Editing a minibinder against a DUF1499 protein

The target is a DUF1499 domain-containing protein from the Cyanobacteriota/Melainabacteria group.

Target sequence: MAPKVGMNQDQFQPLSKTPNCRSSMADPQNSTYYVAPLTYTCSREAARNKLMAVLKALPLTHLVKSDENYLYYQCRTKVFKFTDDVEFYFPEADGLIHMRSASRIGYNDWGTNLRRLEGIRAEFAKA

Starting binder: DDEWDYYESDEDLIDAYEEEKDYFEENKEFMSGEIYKESSKLYEKNGKKAKKKIAKIRAKRAQ

Predicted complex (target, then binder):
């Protein structure tokens, strides 16, 4: 299955119709799909490097694409290799890191995508 | 590849197998069409590989 990832006009790909995706570009009042972006006060490059260090420490998490303003990782389960796609986008000059975490399969992700992004937020705040 | 074969112990493999099997079985009734086909292929292929590894682990423990 080809991944539905990447930026189009500074937007992530659309939300799935099933509740197996979280995005900081979703409507903030839509608690099924919304997650707040990360924030930073250092340079964008420093924030990007800090985030990459956090993700490198996660098990079963692999960098697929890295640009100055975009990161794409794949997270896979240990046995069956069900894949979740995790993306980060760094708009110029606003101190935000937008993020999206989506399961490729399933209808119900058991809260996995939200837990992943909130775990990343917690580690990003410590670094 | 080697980056995708990650588990910390034999028990970790066995536990992960059972959890991910339950995850698929619970979600399969909500999947349809192309999503179900793709998911079932992974489930069958990687399930076979995992069952072989688990069988070898259990055979060694029975020695």
């Amino acid at each position: 299955m080809a991944p539905k990832v990447g930026m189009n006009q500074d937007q992530f790909q659309p939300l799935s119709k099933t509740p197996n995706c979280r995005s900081s570009m979703a409507d903030p009042q839509n608690s099924t799909y919304y997650v707040a972006p990360l924030t930073y006060t250092c340079s964008r490059e420093a924030a990007r490097n800090k985030l990459m260090a956090v993700l490198k420490a996660l098990p079963l998490t692999h960098l697929v694409k890295s640009d100055e303003n975009y990161l794409y990782y794949q997270c896979r389960t240990k046995v069956f290799k069900f894949t979740d796609d995790v993306e980060f986008y760094f708009p110029e000059a606003d101190g935000l890191i937008h993020m999206r975490s989506a399961s490729r399969i399933g209808y119900n992700d058991w809260g996995t995508n939200l837990r992943r992004l909130e775990g990343i937020r917690a580690e990003f705040a410590k670094a | 590849d080697d980056e995708w074969d990650y588990y910390e112990s034999d028990e970790d493999l066995i536990d992960a197998y059972e959890e991910e099997k339950d995850y698929f079985e619970e979600n399969k009734e909500f999947m349809s069409g192309e999503i179900y086909k793709e998911s079932s292929k992974l489930y069958e292929k990687n399930g076979k590989k995992a069952k072989k590894k688990i069988a070898k682990i259990r055979a060694k423990r029975a020695q």

Nothing here is measured: every structure and outcome comes from a prediction model.

The first step edits binder tyrosine 7 to phenylalanine and tyrosine 23 to arginine, and predicted affinity rises over the start. In the opening loop, Phe7 meets target Lys78 and Val79, where tyrosine had no steady contact. In the first helix, Arg23 gives up target Phe82 but keeps Asp109 and Trp110, and its long, polar side chain adds hydrogen bonds to Ser103 and Thr112. Either edit could be responsible, and both enter the template, the design that later edits build on.

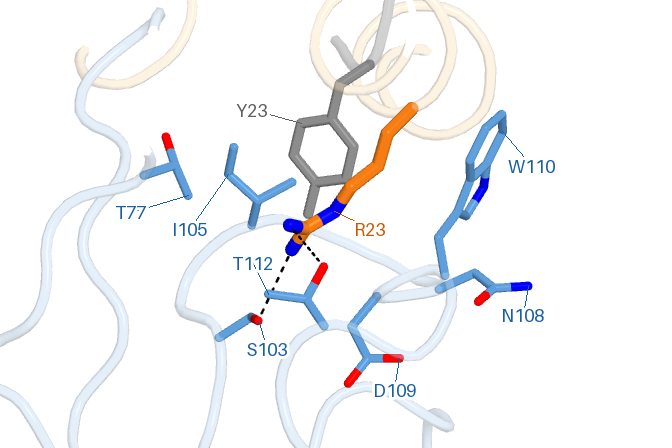
Tyrosine 23 to arginine, with the old side chain gray, the new one orange and target residues, including Ser103, Trp110 and Thr112, blue. These views use one predicted model apiece and draw its polar contacts as dashes; the text goes by what most predictions agree on, which may be fewer bonds.

Next, in the first helix, asparagine 27 goes to lysine and phenylalanine 30 to isoleucine. The model estimates that the pair weakens binding. Asn27 hydrogen-bonds to the backbone of target Tyr107 and Asn108, whereas lysine finds no lasting partner. Ile30 still touches Tyr107. A short amide probably fits this target loop better than a long, charged chain. The template stays.

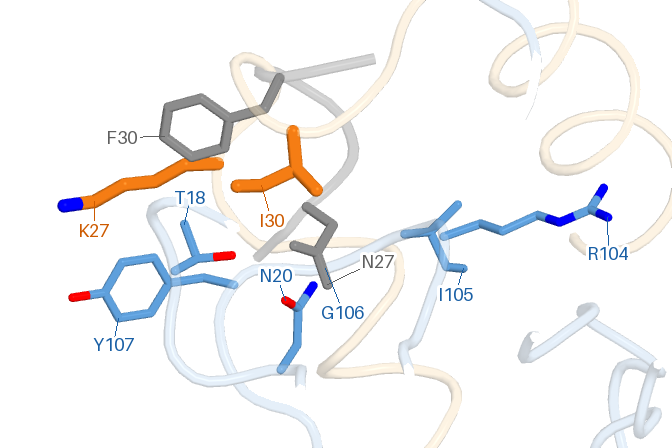
Asparagine 27 to lysine and phenylalanine 30 to isoleucine near target Ile105, Gly106 and Tyr107, with the old binder laid onto the new pose.

With arginine 23 to asparagine and serine 39 to leucine, the predicted outcome is a large loss. The model cannot place this binder reliably, so explanations are tentative. Asparagine may be too short to reach target Ser103 and Thr112, and leucine may crowd the second helix where Ser39 meets target Phe82. Both edits are dropped.

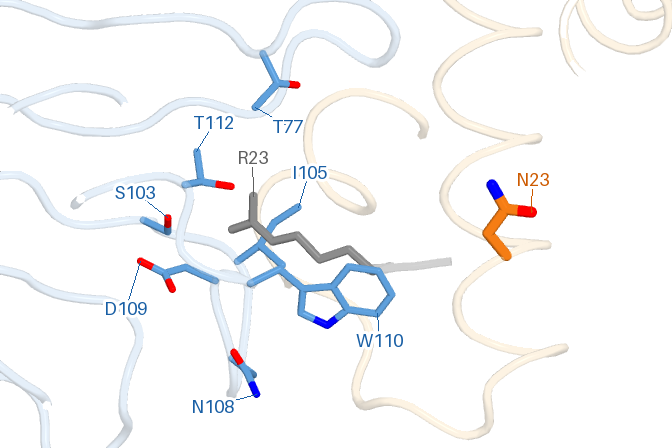
Arginine 23 to asparagine, laid onto the template's pose near target Ser103, Trp110 and Thr112.

Editing phenylalanine 24 to leucine and glutamate 26 to tyrosine, both in the first helix, is likely a setback. Leu24 still touches target Phe82, but without an aromatic ring. Tyr26 stays against target Trp110 yet loses glutamate's hydrogen bond, plausibly because a carboxylate is the better acceptor for the indole NH. The template is unchanged.

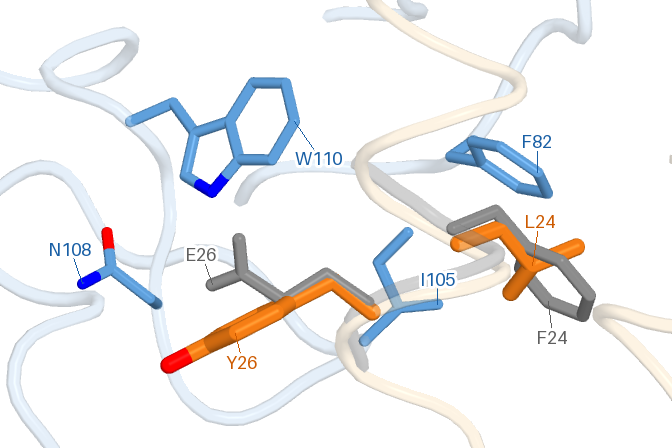
Glutamate 26 to tyrosine and phenylalanine 24 to leucine, with target Phe82 and Trp110.

In silico, a variant with glutamate 20 to tyrosine and asparagine 46 to aspartate falls far below the template in affinity. No dependable pose emerges. In the template's first helix, Glu20 hydrogen-bonds to target Thr77 and the backbone of Lys78, Val79 and Phe80, a network that tyrosine is unlikely to reproduce. Asn46, in the second helix, also bonds to the Phe80 backbone, and aspartate lacks its hydrogen-bond donor. Neither edit stays.

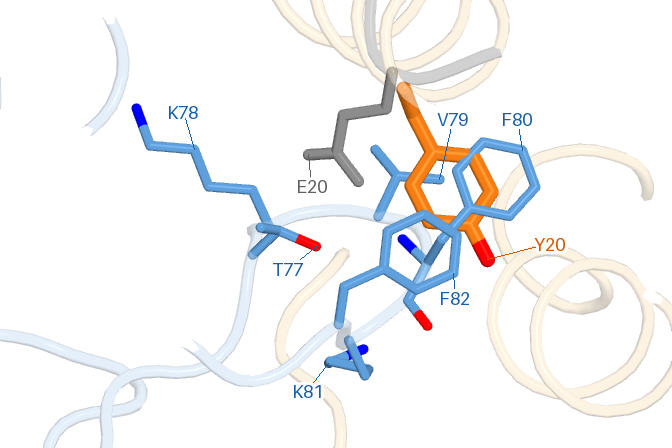
Glutamate 20 to tyrosine, laid onto the template's pose beside target Thr77 through Phe82.

After arginine 23 to tyrosine and serine 39 to phenylalanine, the binder is expected to lose affinity. Restoring the original tyrosine keeps contact with target Asp109 and Trp110 but removes the bonds to Ser103 and Thr112. Binder Glu19 also loses its salt bridge to target Arg115. Phe39 spreads onto target Arg104 and Ile105, which apparently does not compensate, and the template holds.

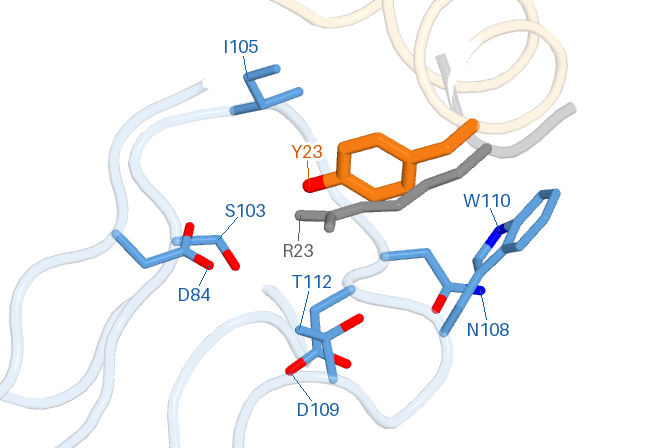
Arginine 23 to tyrosine, with target Ser103, Ile105, Asp109, Trp110 and Thr112.

In the binder's opening loop, tyrosine 6 goes to arginine and phenylalanine 7 to tyrosine, which the model estimates diminishes binding. Tyr6 rests against target Leu60 and Lys78 and hydrogen-bonds to Lys81 and the Lys78 backbone. Arginine only grazes Pro59 and Leu60, and its positive charge may be unwelcome beside the lysines. Tyr7 gains a bond to the Lys78 backbone but leaves Val79. The edits are discarded.

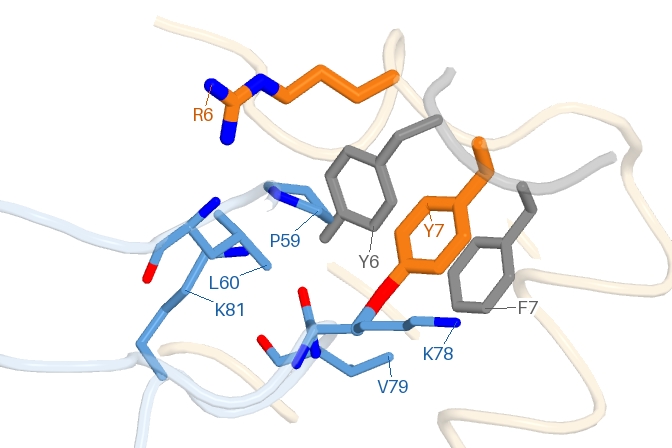
Tyrosine 6 to arginine and phenylalanine 7 to tyrosine, with target Pro59, Leu60, Lys78, Val79 and Lys81.

The computed outcome of aspartate 22 to glutamate with phenylalanine 30 to isoleucine is a loss. These first-helix positions keep their respective target partners, Trp110 and Tyr107, but binder Arg23 loses its bond to target Thr112. Ile30 has now appeared in two losing pairs, suggesting that Tyr107 prefers a flat ring to a branched chain. The template remains.

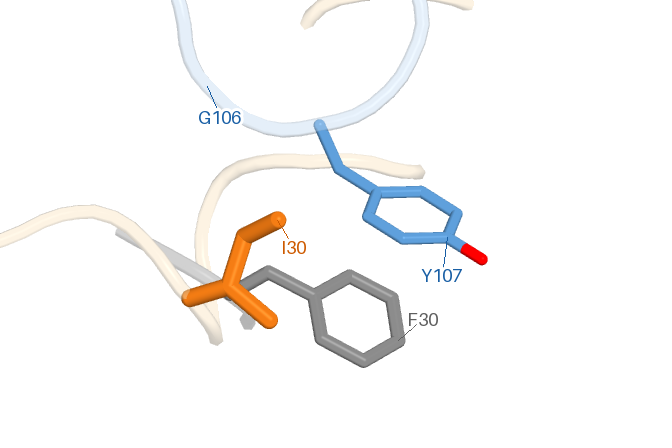
Phenylalanine 30 to isoleucine, with target Gly106 and Tyr107.

Editing phenylalanine 24 to valine and leucine 42 to phenylalanine is likely a major setback. The positions approach target Phe82 from different helices and both still touch it, so the contacts say little about the size of the drop. A ring at 42 may simply be unable to replace the one removed from 24. Neither edit is kept.

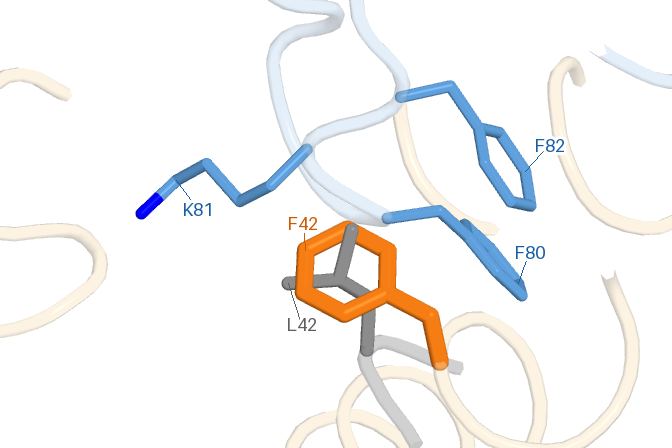
Leucine 42 to phenylalanine, with target Phe80, Lys81 and Phe82.

With glutamate 34 to serine and serine 39 to asparagine, both in the second helix, affinity in silico is on par with the template. Position 34 only brushes target Met1 either way, and Asn39 touches target Phe82 as serine does. A modest polar side chain seems acceptable at 39, but with no gain, the template stays.

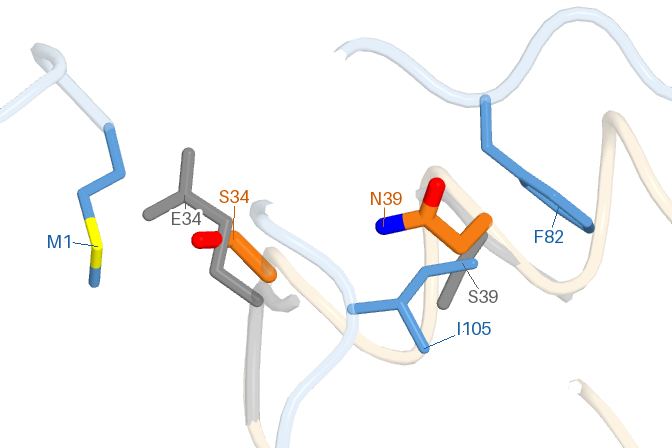
Serine 39 to asparagine and glutamate 34 to serine, with target Met1, Phe82 and Ile105.

After methionine 31 to asparagine and serine 39 to histidine, the binder shows lower predicted affinity. Asn31, in the loop between the helices, gains a bond to the backbone of target Gly106, and His39 gains one to the backbone of Thr83. Meanwhile, binder Glu26 loses target Trp110 and binder Arg23 loses its bond to Thr112. The new bonds may come at the cost of a shifted first helix, and the edits are set aside.

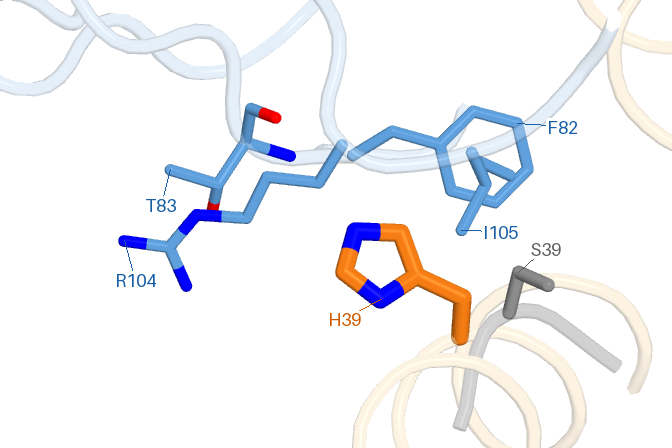
Serine 39 to histidine, with target Phe82, Thr83, Arg104 and Ile105.

The model estimates that glutamate 20 to tryptophan with glutamate 34 to isoleucine sharply reduces binding. It finds no trustworthy placement. Position 34 has little contact to lose and has tolerated serine, so suspicion falls on Trp20, whose bulky ring cannot accept hydrogen bonds from the target backbone as a carboxylate can. The template is retained.

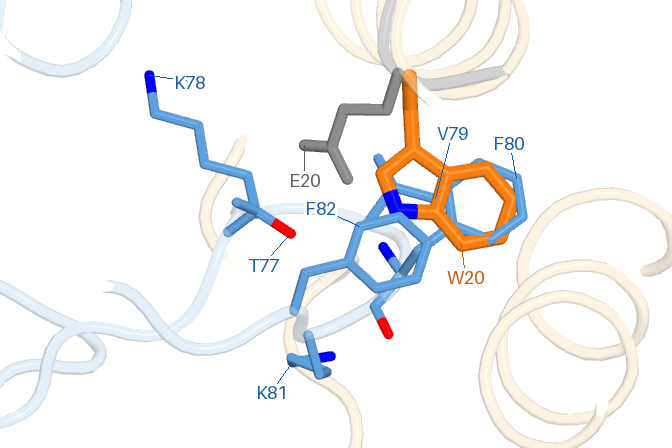
Glutamate 20 to tryptophan, laid onto the template's pose beside target Thr77 through Phe82.

For glutamate 26 to arginine with tyrosine 43 to glutamate, the predicted outcome is a steep loss. Arg26 touches target Trp110 but no longer hydrogen-bonds to it, as expected of a donor replacing an acceptor. In the second helix, Glu43 puts a charge against target Phe80 and Phe82, which probably prefer tyrosine's ring. Both edits are dropped.

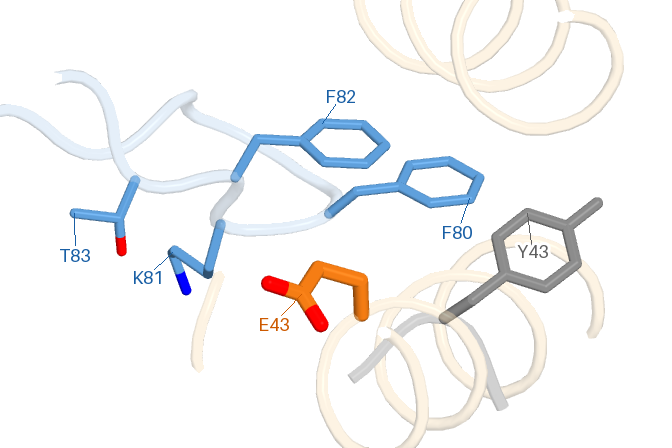
Tyrosine 43 to glutamate, with target Phe80 through Thr83.

Editing tryptophan 4 to tyrosine and phenylalanine 30 to tyrosine is likely an improvement. The contacts do not readily explain it. In the opening loop, Trp4 bonds to the backbone of target Lys78 and Val79, while Tyr4 only skims Lys78 and Lys81. Tyr30 keeps a ring against target Tyr107, and binder Arg23 gains contact with target Ile105. Neither edit can be credited alone, and both join the template.

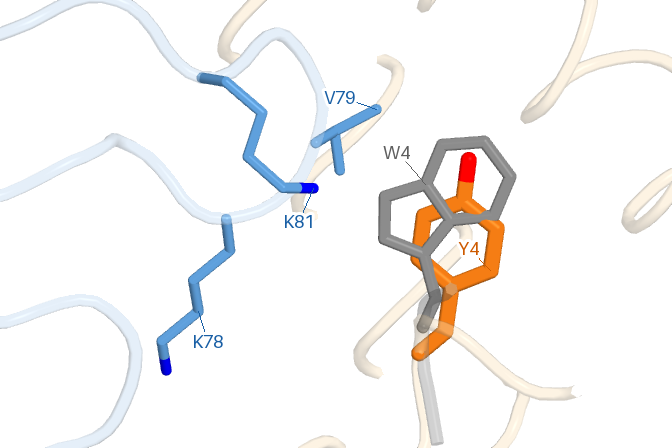
Tryptophan 4 to tyrosine, with target Lys78, Val79 and Lys81.

In silico, arginine 23 to tyrosine with tyrosine 30 to phenylalanine leaves affinity far below the new template. Both edits restore starting residues. Tyr23 trades the bonds to target Ser103 and Thr112 for one to the Ile105 backbone. Phe30 still meets target Tyr107, but binder Asn27 loses its close packing with Tyr107 and Asn108. The result again fits a preference for arginine at 23, and the template stands.

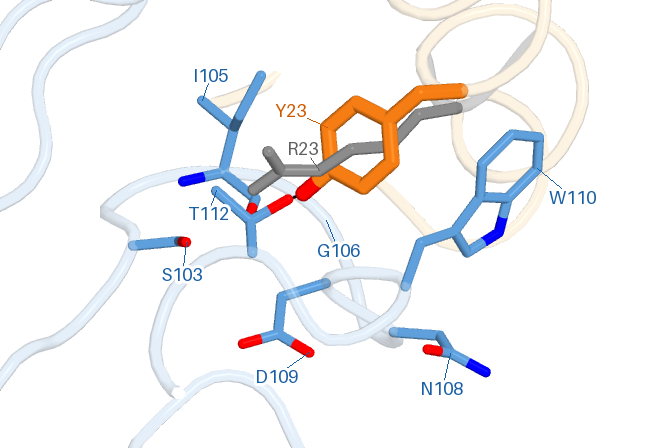
Arginine 23 to tyrosine, with target Ser103, Ile105, Asp109, Trp110 and Thr112.

After aspartate 22 to isoleucine and serine 39 to tyrosine, the binder is predicted to lose much of its affinity. Ile22 keeps target Trp110. Tyr39 presses against target Phe82 and Ile105, which serine only grazes, and bonds to the Thr83 backbone. These added contacts do not explain a loss, though every bulky residue tried at 39 belongs to a losing pair, hinting at limited room. Neither edit stays.

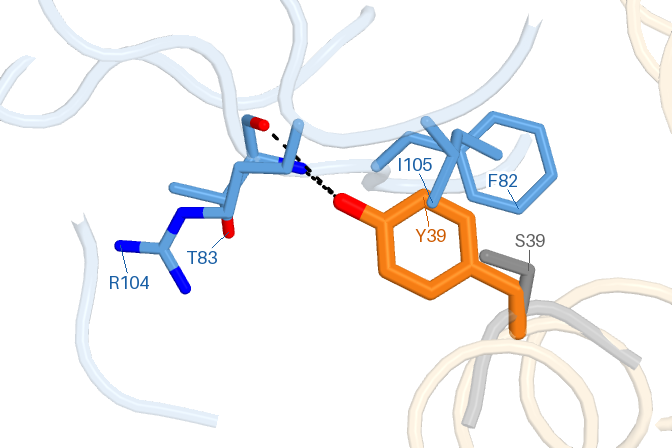
Serine 39 to tyrosine, with target Phe82, Thr83, Arg104 and Ile105.

The model estimates that glutamate 20 to arginine with asparagine 46 to isoleucine greatly diminishes binding. The pose becomes too uncertain to read. Arginine presumably offers donors where the target backbone from Lys78 to Phe80 needs an acceptor, and isoleucine's side chain cannot make Asn46's hydrogen bond. The template is unchanged.

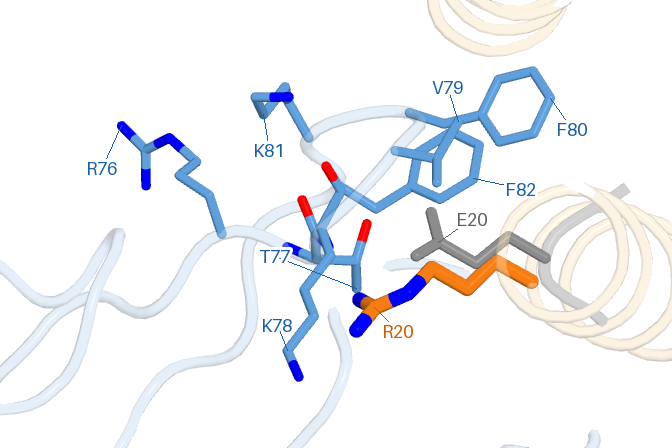
Glutamate 20 to arginine, laid onto the template's pose beside target Arg76 through Phe82.

The computed outcome of glutamate 26 to leucine with tyrosine 43 to leucine is a loss. Leu26 touches target Trp110 without a hydrogen bond, like the other replacements there. Leu43 keeps target Phe80 but loses Phe82, so being hydrophobic may not be enough to span both rings. These edits are also dropped.

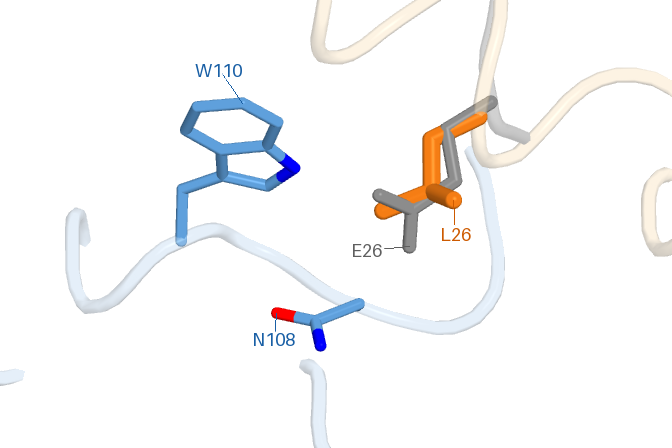
Glutamate 26 to leucine, with target Asn108 and Trp110.

The best design carries tryptophan 4 to tyrosine, tyrosine 7 to phenylalanine, tyrosine 23 to arginine and phenylalanine 30 to tyrosine. It is predicted to bind far better than the start, with a confidently modelled interface.

Final binder: DDEYDYFESDEDLIDAYEEEKDRFEENKEYMSGEIYKESSKLYEKNGKKAKKKIAKIRAKRAQ

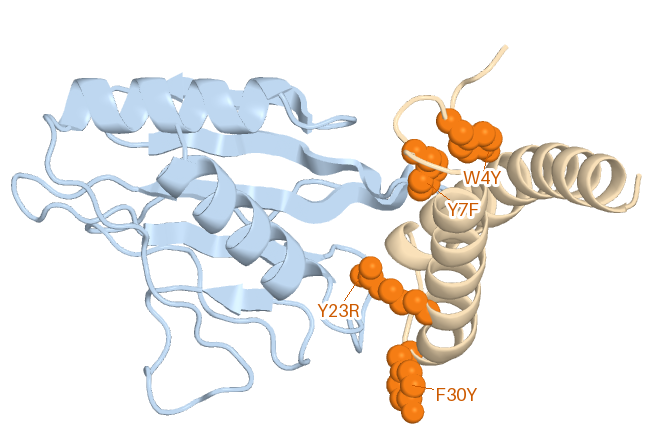
The final complex, with the target pale blue, the binder pale orange and side chains that differ from the start as orange spheres.

Since all edits come in pairs, preferences at single positions are inferences. The predictions favor well-placed polar side chains on the binder: Glu20 for target Thr77 and the backbone from Lys78 to Phe80, Arg23 for Ser103 and Thr112, Glu26 for Trp110, Asn27 for the backbone of Tyr107 and Asn108, and Asn46 for that of Phe80. Around these, they favor binder rings: Tyr6 and Phe7 by target Lys78, Phe24 and Tyr43 against Phe82, and Tyr30 against Tyr107, with the smaller Tyr4 in place of tryptophan.

Above all, the predictions argue against replacing binder Glu20, as every variant doing so loses a reliable pose. They also discourage bulk at binder position 39, where serine or asparagine suffices, and trading the rings at 24, 30 or 43 for aliphatic or charged side chains. Extra contacts seem to offer little when they displace the hydrogen bonds already there.